# Mutations in a minibinder against a Roadblock/LAMTOR2 domain-containing protein

The target is a Roadblock/LAMTOR2 domain-containing protein from Pseudomonadota.

Target sequence: MTDLASLLEIKGVVAALRFYDDGTLMEAAGEIDPLHTDLAAELCYANGRILHHSSDVLTTISGKAGWPPRGWMMMGDELSICTIANVVCFVKNSEVSFNETLKVLSEIESQ

Starting binder sequence: NNYPHLKISWVKLPGGVVIVMPLPDDEDENDEETERELLELFRELMKEGNISIVKVVLFDSEEAAEAYAELLKLFQ

In silico complex, binder last:
């Protein structure tokens, strides 16, 4: 069984969270300020919605069949956010394995 | 090609860069090279002025990623 704690075992992962389909925080783990956990979930939810909406609009305009994106990452200078659907982790760029992180995120999401 | 193992498309838009790629595949023997090439590309992009964040959009297949990237190019 793969859960959020499994993400924290990956080198570089400092925090993880999961949210419901309405953006409400479901669970969180790791080094994240409890006062900001709900805001982090709302941010990730909003970004996911924008991405899906943009993809739908592009499909409509082009007339071509599109496939919804599976997830997204936002890569900053020192930290990155990695997301598959409603499962999110925060990683240090200098220590991360994106390949492993994305695979574990996918396993958690599919359960 | 400076990134022979990186199976990506990327599009420069006003205000930033969007990388479009498939999710990593456990059976791809070049996973480590692909990740290293992604990080190298990221560093090169961050050297350009006015780029502070790189967005990556992930798909279940290379084919889906390529299709999405082609749609984005309609607005370049």
């Amino acid at each position: 069984m793969t859960d959020l704690a499994s993400l924290l075992e990956i080198k570089g992962v400092v925090a993880a969270l999961r949210f419901y389909d309405d953006g409400t925080l479901m669970e969180a783990a790791g080094e994240i300020d409890p006062l900001h956990t709900d805001l982090a979930a709302e941010l990730c939810y909003a970004n996911g919605r924008i991405l899906h909406h943009s993809s739908d609009v592009l499909t409509t305009i082009s007339g071509k069949a599109g496939w919804p994106p599976r997830g997204w990452m936002m890569m900053g200078d020192e930290l990155s956010i990695c997301t598959i659907a409603n499962v999110v982790c925060f990683v240090k760029n200098s220590e991360v394995s994106f390949n492993e992180t994305l695979k574990v995120l996918s396993e958690i999401e599919s359960q | 090609n400076n990134y022979p193992h990186l199976k990506i498309s990327w599009v420069k838009l006003p205000g930033g860069v969007v990388i479009v790629m498939p999710l990593p595949d456990d059976e791809d023997e070049n996973d480590e090279e692909t990740e290293r090439e992604l990080l190298e590309l990221f560093r090169e992009l961050m050297k350009e002025g006015n780029i502070s964040i790189v967005k990556v959009v992930l798909f279940d297949s290379e084919e889906a990623a390529e299709a999405y990237a082609e749609l984005l190019k309609l607005f370049q």

Every structure and binding outcome described here is a computational prediction, and none has been measured.

## L58->N

Binder L58, in strand 3, pairs its backbone with target R70 and G71 and rests against target G71, W72 and L102. Asparagine is predicted to destabilize the complex severely, so the starting binder remains the parent sequence. No reliable binding mode emerges, probably because a polar amide is costly to bury in this largely hydrophobic site.

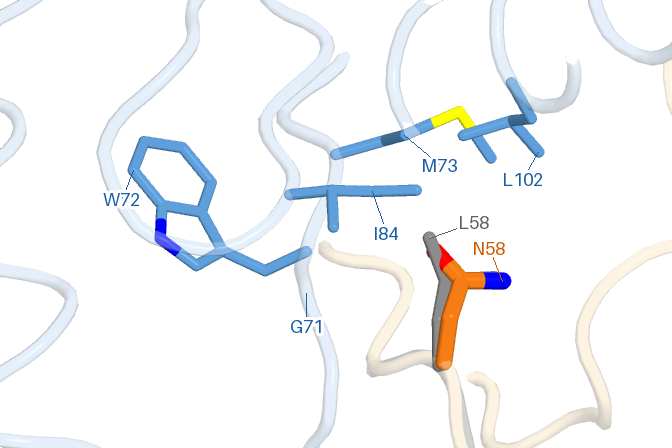
L58->N near target G71, W72, M73, I84 and L102, with the old side chain in gray, the new one in orange and target residues in blue. In every panel, a dashed line is a polar contact in that particular model; the text goes by what most predictions agree on, which may be fewer bonds.

## D26->Q, L38->M and F59->D

Binder loop residue D26 contacts target K103, L38 in helix 1 grazes target M73 and F98, and F59 in strand 3 covers target W67, P68 and P69. This design ranks far lower and is dropped. Its placement on the target is uncertain. A carboxylate facing tryptophan and prolines is a plausible cause, although the three mutations cannot be separated.

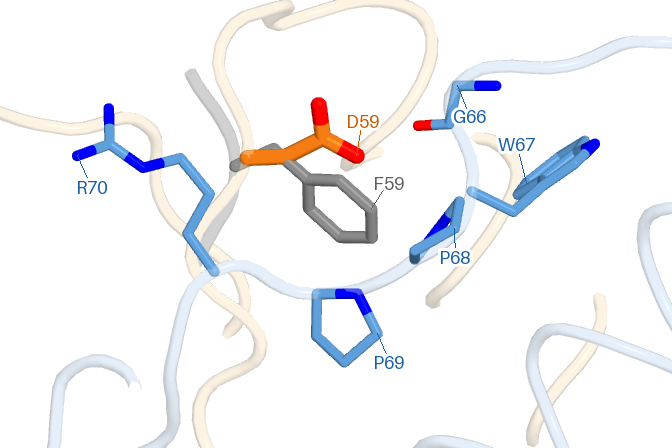
F59->D beside target W67, P68 and P69.

## V56->F

Binder V56, in strand 3, pairs with the backbone of target M73 and touches both M73 and M75. Phenylalanine is expected to reduce affinity and is not kept. The complex is no longer modelled with confidence, suggesting that in this sequence background the larger ring is hard to fit beside the paired strands.

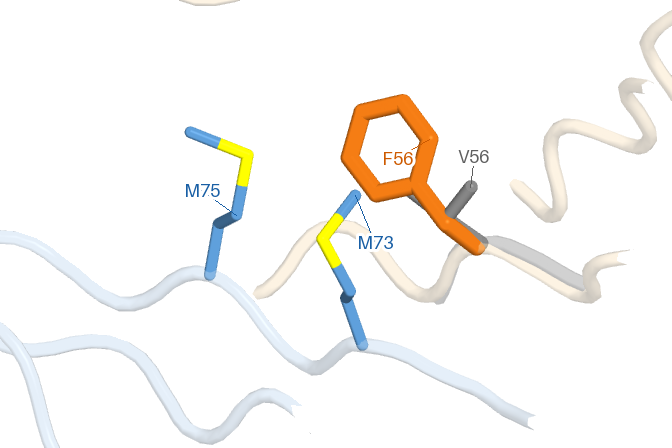
V56->F beside target M73 and M75.

## L39->M, K55->A and L58->T

Binder L39 in helix 1 meets target F98, K55 in strand 3 lies against target M74, and L58 fills the site at target G71, W72 and L102. Predicted binding is greatly reduced, and the parent sequence stands. No dependable interface is obtained. Threonine, shorter and more polar than leucine, may fill the site poorly, as L58->N would suggest, but the other mutations could contribute.

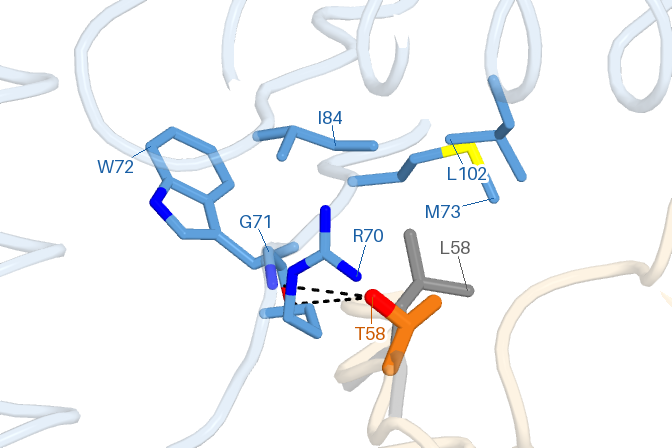
L58->T near target G71, W72, I84 and L102.

## L23->F, L58->E and D60->A

Binder loop residue L23 touches target R70 and I84, L58 sits against target G71, W72 and L102, and loop residue D60 forms a salt bridge with target R70. The combination is predicted to be highly damaging and is discarded. The binder finds no well-defined position. Burying a charge at position 58 is a likely cause, since all three polar replacements there accompany large losses, and removing the salt bridge may add to the cost.

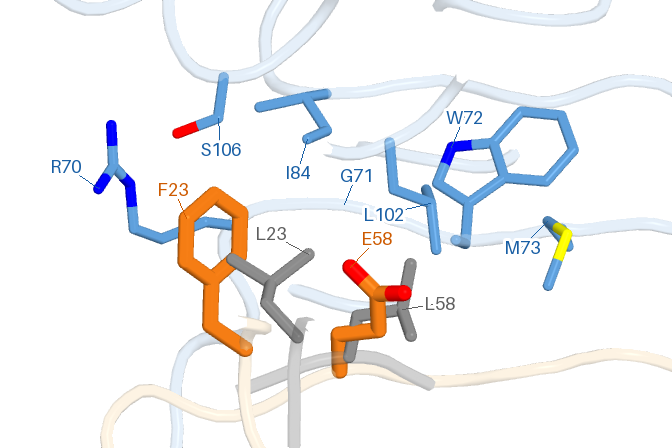
L58->E and L23->F among target R70, W72, I84, L102 and S106.

## E35->D

Binder E35, in helix 1, hydrogen-bonds to target S97 and to the backbone of target F98. Aspartate is expected to enhance affinity and enters the parent sequence. D35 keeps these bonds and adds others to the side chain and backbone of target N99, which binder D31 now also leans against. Carboxylates suit the exposed backbone amides at the start of a helix, and the shorter one may fit this target helix more closely in the present background.

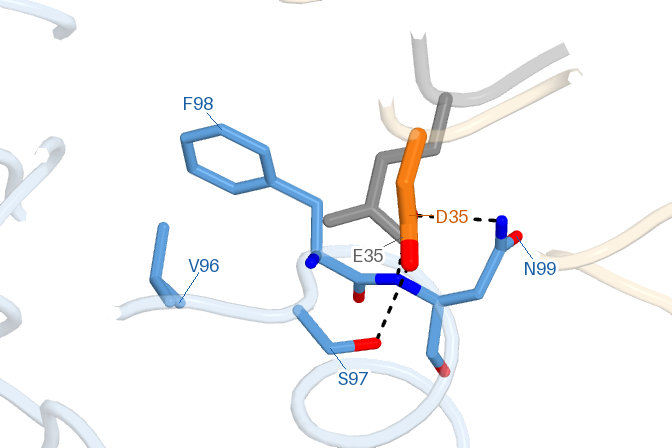
E35->D beside target V96, S97, F98 and N99.

## D31->P and F42->A

In binder helix 1, D31 contacts target N99, hydrogen-bonds to it through the backbone and forms a salt bridge with target K103, while F42 touches target M75. Together the mutations are predicted to stabilize the complex greatly, and both are carried forward.

P31 stays against target N99, and binder D26 takes over the salt bridge. A42 still reaches target M75, now joined by binder L38. Binder L23 loses target I84, and the hydrogen bonds from binder D25 to target K103 and from D35 to the target N99 side chain disappear. Proline may steady the start of helix 1, and alanine may let that helix settle closer, but neither is tested alone.

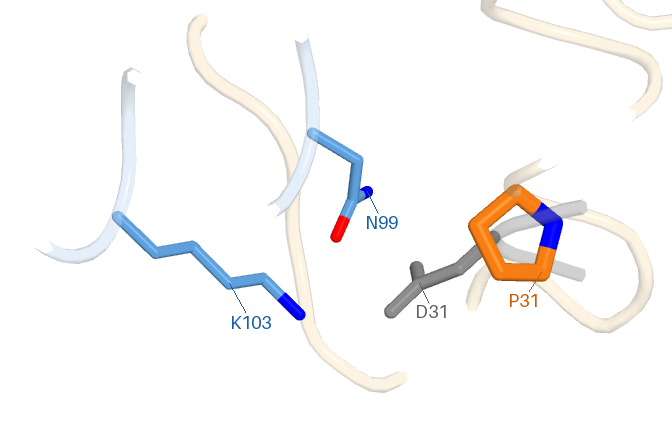
D31->P beside target N99 and K103.

## D25->S

Binder loop residue D25 has only a glancing contact with target K103. Predicted binding is unchanged, and the mutation is not adopted. S25 is just as marginal, which suggests that the negative charge here contributes little.

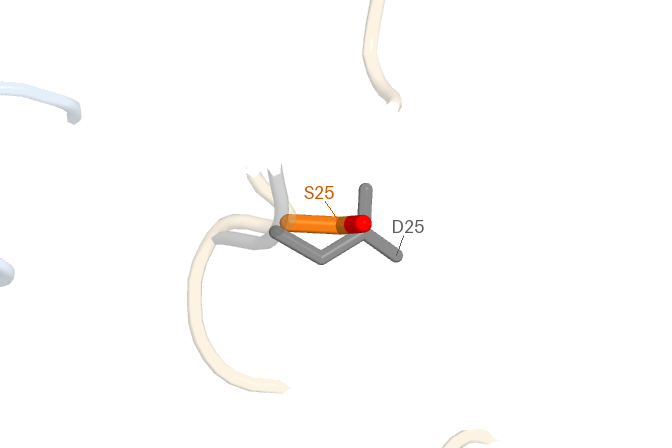
D25->S, with no target residue near enough to be shown.

## D25->S, E27->D and A67->E

Binder D25 brushes target K103, whereas E27 in the same loop and A67 in helix 2 have no persistent target contact. The design ranks level with the parent sequence, which is retained. S25 still brushes target K103, D27 stays clear, and E67 just reaches target W67. These positions appear peripheral enough to accept polar substitutions.

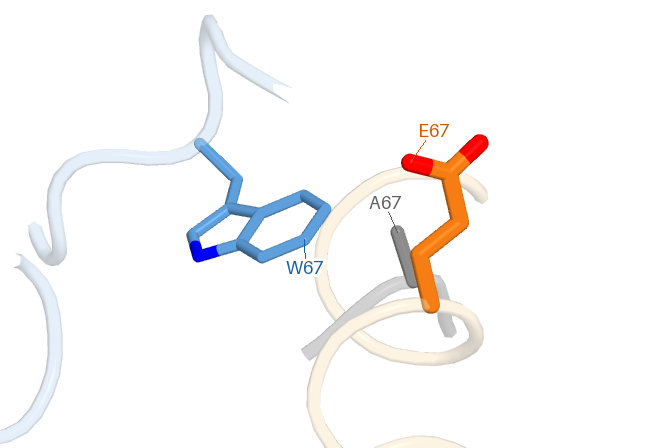
A67->E beside target W67.

## D35->E, F59->V and E63->D

Binder D35 engages target S97, F98 and N99, F59 covers target W67, P68 and P69, and E63 in helix 2 has no regular partner on the target. The set is predicted to be tolerated, without displacing the parent sequence.

E35 reproduces the contacts of aspartate, so side-chain length may matter less in this background. V59 only skims target P69 and R70, and binder R43 loses a hydrogen bond to the target D77 backbone. New contacts from binder V57 to target P69 and from binder L39 to target M75 and F98 may compensate.

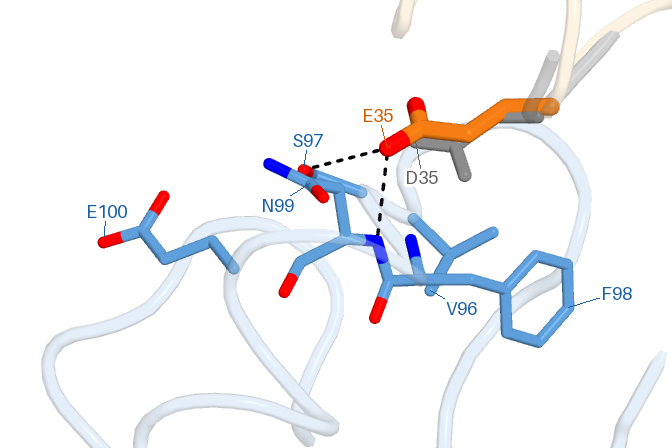
D35->E near target S97, F98, N99 and E100.

## L23->W, V54->L and V56->F

Binder L23 lies against target R70, while V54 and V56 in strand 3 pair with the backbones of target M75 and M73, respectively. Expected affinity is about the same, and none of the mutations is kept.

Strand pairing persists, and F56 contacts both methionines. W23 spreads over target R70, I84, L102, K103 and S106 and hydrogen-bonds to N99, but binder P24 loses target N99, L102 and K103, so the tryptophan may merely exchange one set of contacts for another. V56->F ranks lower as a single mutation of the starting binder, so either its companions or the newer parent sequence may accommodate it here.

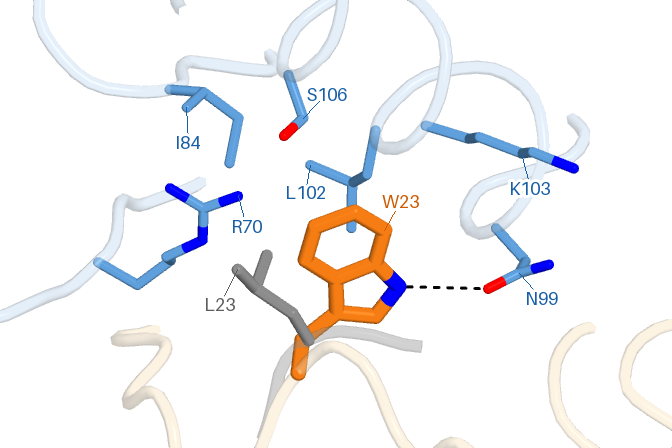
L23->W among target R70, I84, N99, L102, K103 and S106.

## V54->Y, A64->L and Y68->Q

Binder V54 pairs with target M75, and in helix 2, A64 touches target W67 while Y68 lies on target S55 and L58. These mutations are expected to reduce affinity sharply and are set aside.

Y54 keeps the backbone pairing and L64 still meets target W67, but Q68 makes only faint contact with target S55, L58 and W67, and binder V56 loses target M75. Removing the aromatic ring from the target helix is a plausible cause, though added bulk at binder position 54 or 64 may also matter.

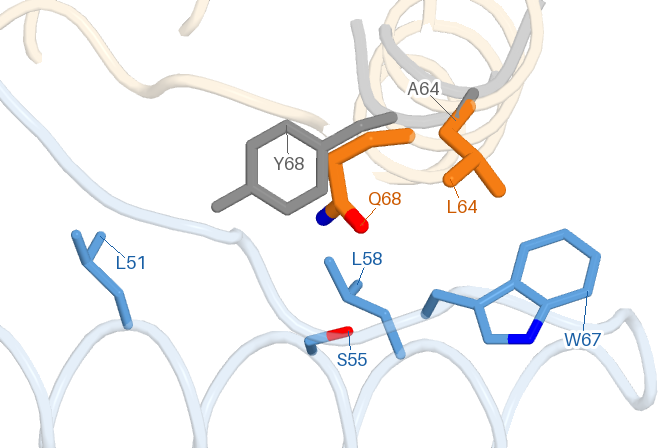
Y68->Q and A64->L near target L51, S55, L58 and W67.

## F59->M

Binder F59 rests on the target loop at W67, P68 and P69. With methionine, predicted binding is unchanged, so the parent sequence keeps phenylalanine. M59 holds target W67 and P69, while binder V57 gains target P69 and binder L58 gains target M73. A nonpolar side chain seems sufficient here, with no need for a ring.

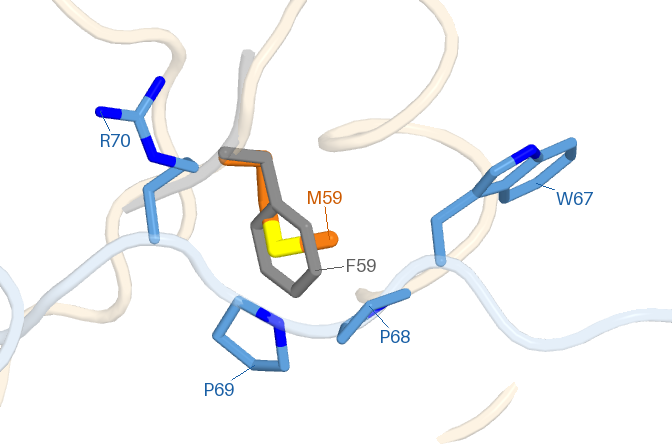
F59->M beside target W67, P68, P69 and R70.

## D25->S, D35->E and K55->A

Binder D25 and K55 lightly touch target K103 and M73, respectively, and D35 hydrogen-bonds to target S97, F98 and N99. The design ranks lower and is not carried forward.

E35 preserves those bonds, A55 meets target M74, and S25 has no lasting contact. Binder P24 loses target K103, P31 loses target N99, and R43 loses its bond to the target D77 backbone. Because D25->S is neutral alone, D35->E, K55->A or their combination may be loosening these surrounding contacts.

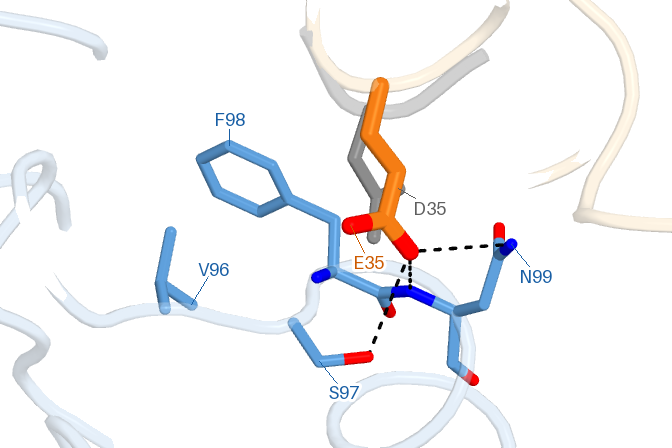
D35->E beside target V96, S97, F98 and N99.

## D25->S and A67->E

Binder D25 grazes target K103, and A67 makes no consistent target contact. The pair is predicted to leave the stability of the complex about the same, and the parent sequence stays. S25 remains marginal, and E67 only skirts target K64 and W67. No salt bridge to that lysine appears, which may explain why the new charge brings no gain.

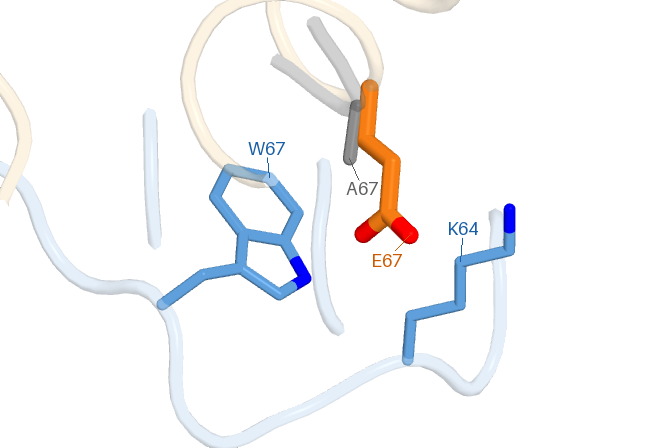
A67->E near target K64 and W67.

## V57->L

Binder V57, in strand 3, contacts target L51. Leucine is predicted to be tolerated but offers no advantage and is not retained. L57 reaches target P69 as well as L51, binder L58 gains target M73, and binder Y68 hydrogen-bonds to target S55. The site apparently has room for either aliphatic residue.

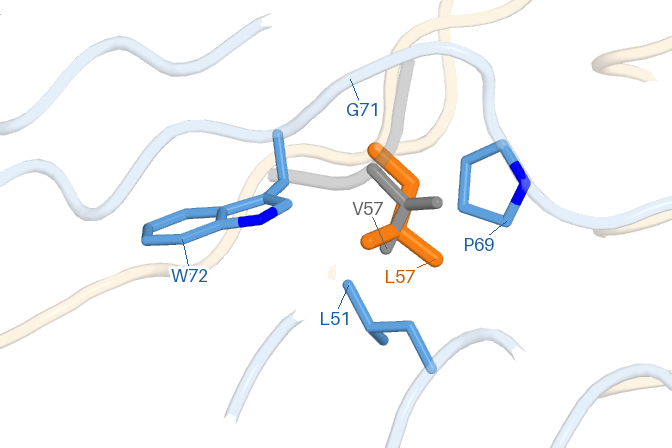
V57->L among target L51, P69, G71 and W72.

## E63->Y

Binder E63, in helix 2, has no sustained contact with the target. The tyrosine design ranks alongside the parent sequence and does not replace it. Y63 only brushes target W67, probably burying too little surface to matter.

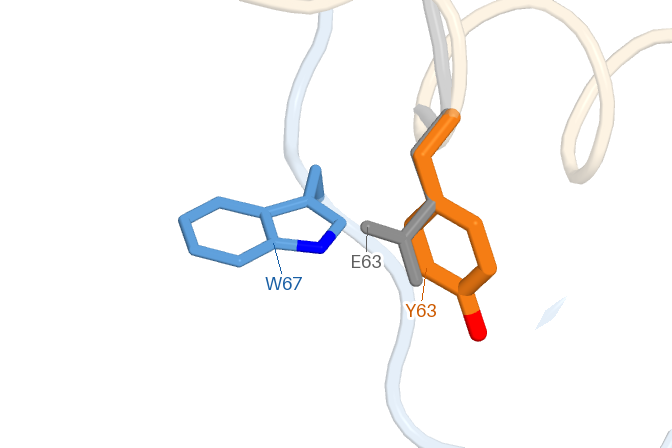
E63->Y beside target W67.

## I8->A, D25->S and A67->E

Neither binder I8, in a loop, nor A67 regularly touches the target, and D25 only grazes target K103. This combination is predicted to be advantageous, and all three mutations join the parent sequence.

A8 remains off the interface, while S25 and E67 lightly touch target K103 and K64. Since D25->S with A67->E is neutral on the same parent sequence, the difference points to I8->A, at least in their company. The contacts do not explain it: binder V57 gains target P69 and binder L58 gains target M73, but both also do so with the neutral F59->M.

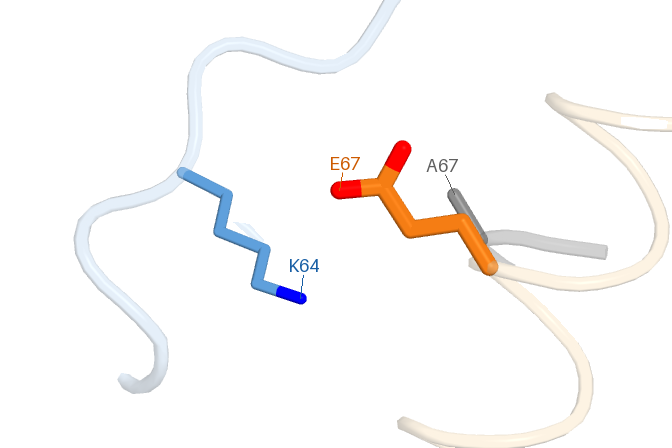
A67->E beside target K64.

## A42->V and K55->E

Binder A42 sits against target M75, and K55 skims target M73 and M74. Predicted binding is essentially unchanged, and neither mutation is adopted. V42 keeps target M75, and E55 makes slight contact with target N47 and M73. Binder L39 and M46 gain target F98 and D77, respectively, while L38 loses target F98 and D35 loses its bond to target S97 and its packing against N99. These shifts along helix 1 may cancel out.

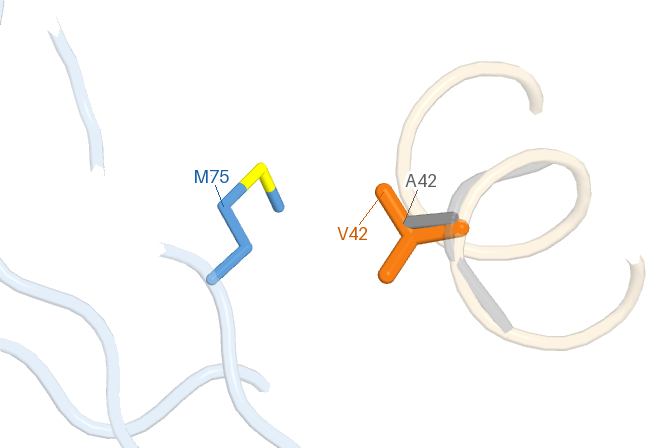
A42->V beside target M75.

## I8->A, D25->S, D31->P, E35->D, F42->A and A67->E combined

The best design overall carries these six mutations. It ranks far higher than the starting binder, and its interface is predicted with confidence.

Final binder sequence: NNYPHLKASWVKLPGGVVIVMPLPSDEDENPEETDRELLELARELMKEGNISIVKVVLFDSEEAAEEYAELLKLFQ

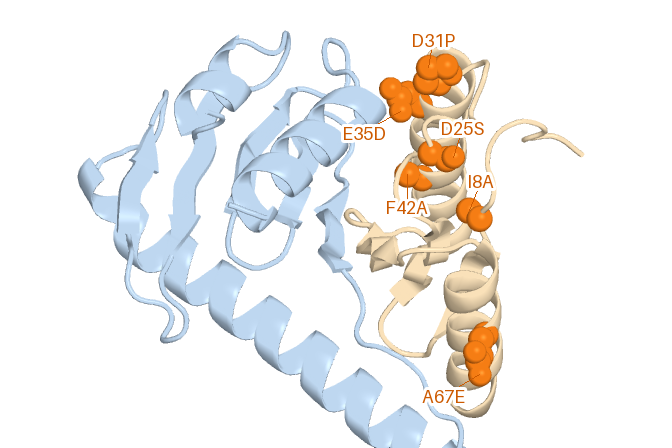
The final complex, with the target in pale blue, the binder in pale orange and side chains that differ from the start as orange spheres.

The predictions favor a binder whose strand 3 pairs with the target backbone at R70, G71, M73 and M75. Along that binder strand they favor leucine at 58, valine as the safer choice at 56, valine or leucine at 57 and a nonpolar residue at 59. The best design also keeps Y68 against target S55 and L58, and salt bridges from binder D26, R43 and D60 to target K103, D77 and R70, respectively.

In binder helix 1, the predictions favor proline at 31 together with a small residue at 42, and a carboxylate at 35, preferably aspartate, facing target S97, F98 and N99. Alanine at binder position 8 appears helpful for reasons the interface does not reveal, while positions 25, 27, 63 and 67 accept the substitutions tried. The clearest thing to avoid is a polar or charged residue at binder position 58. Aspartate at 59 and loss of the ring at 68 also appear unfavorable, although that evidence comes only from combined mutations.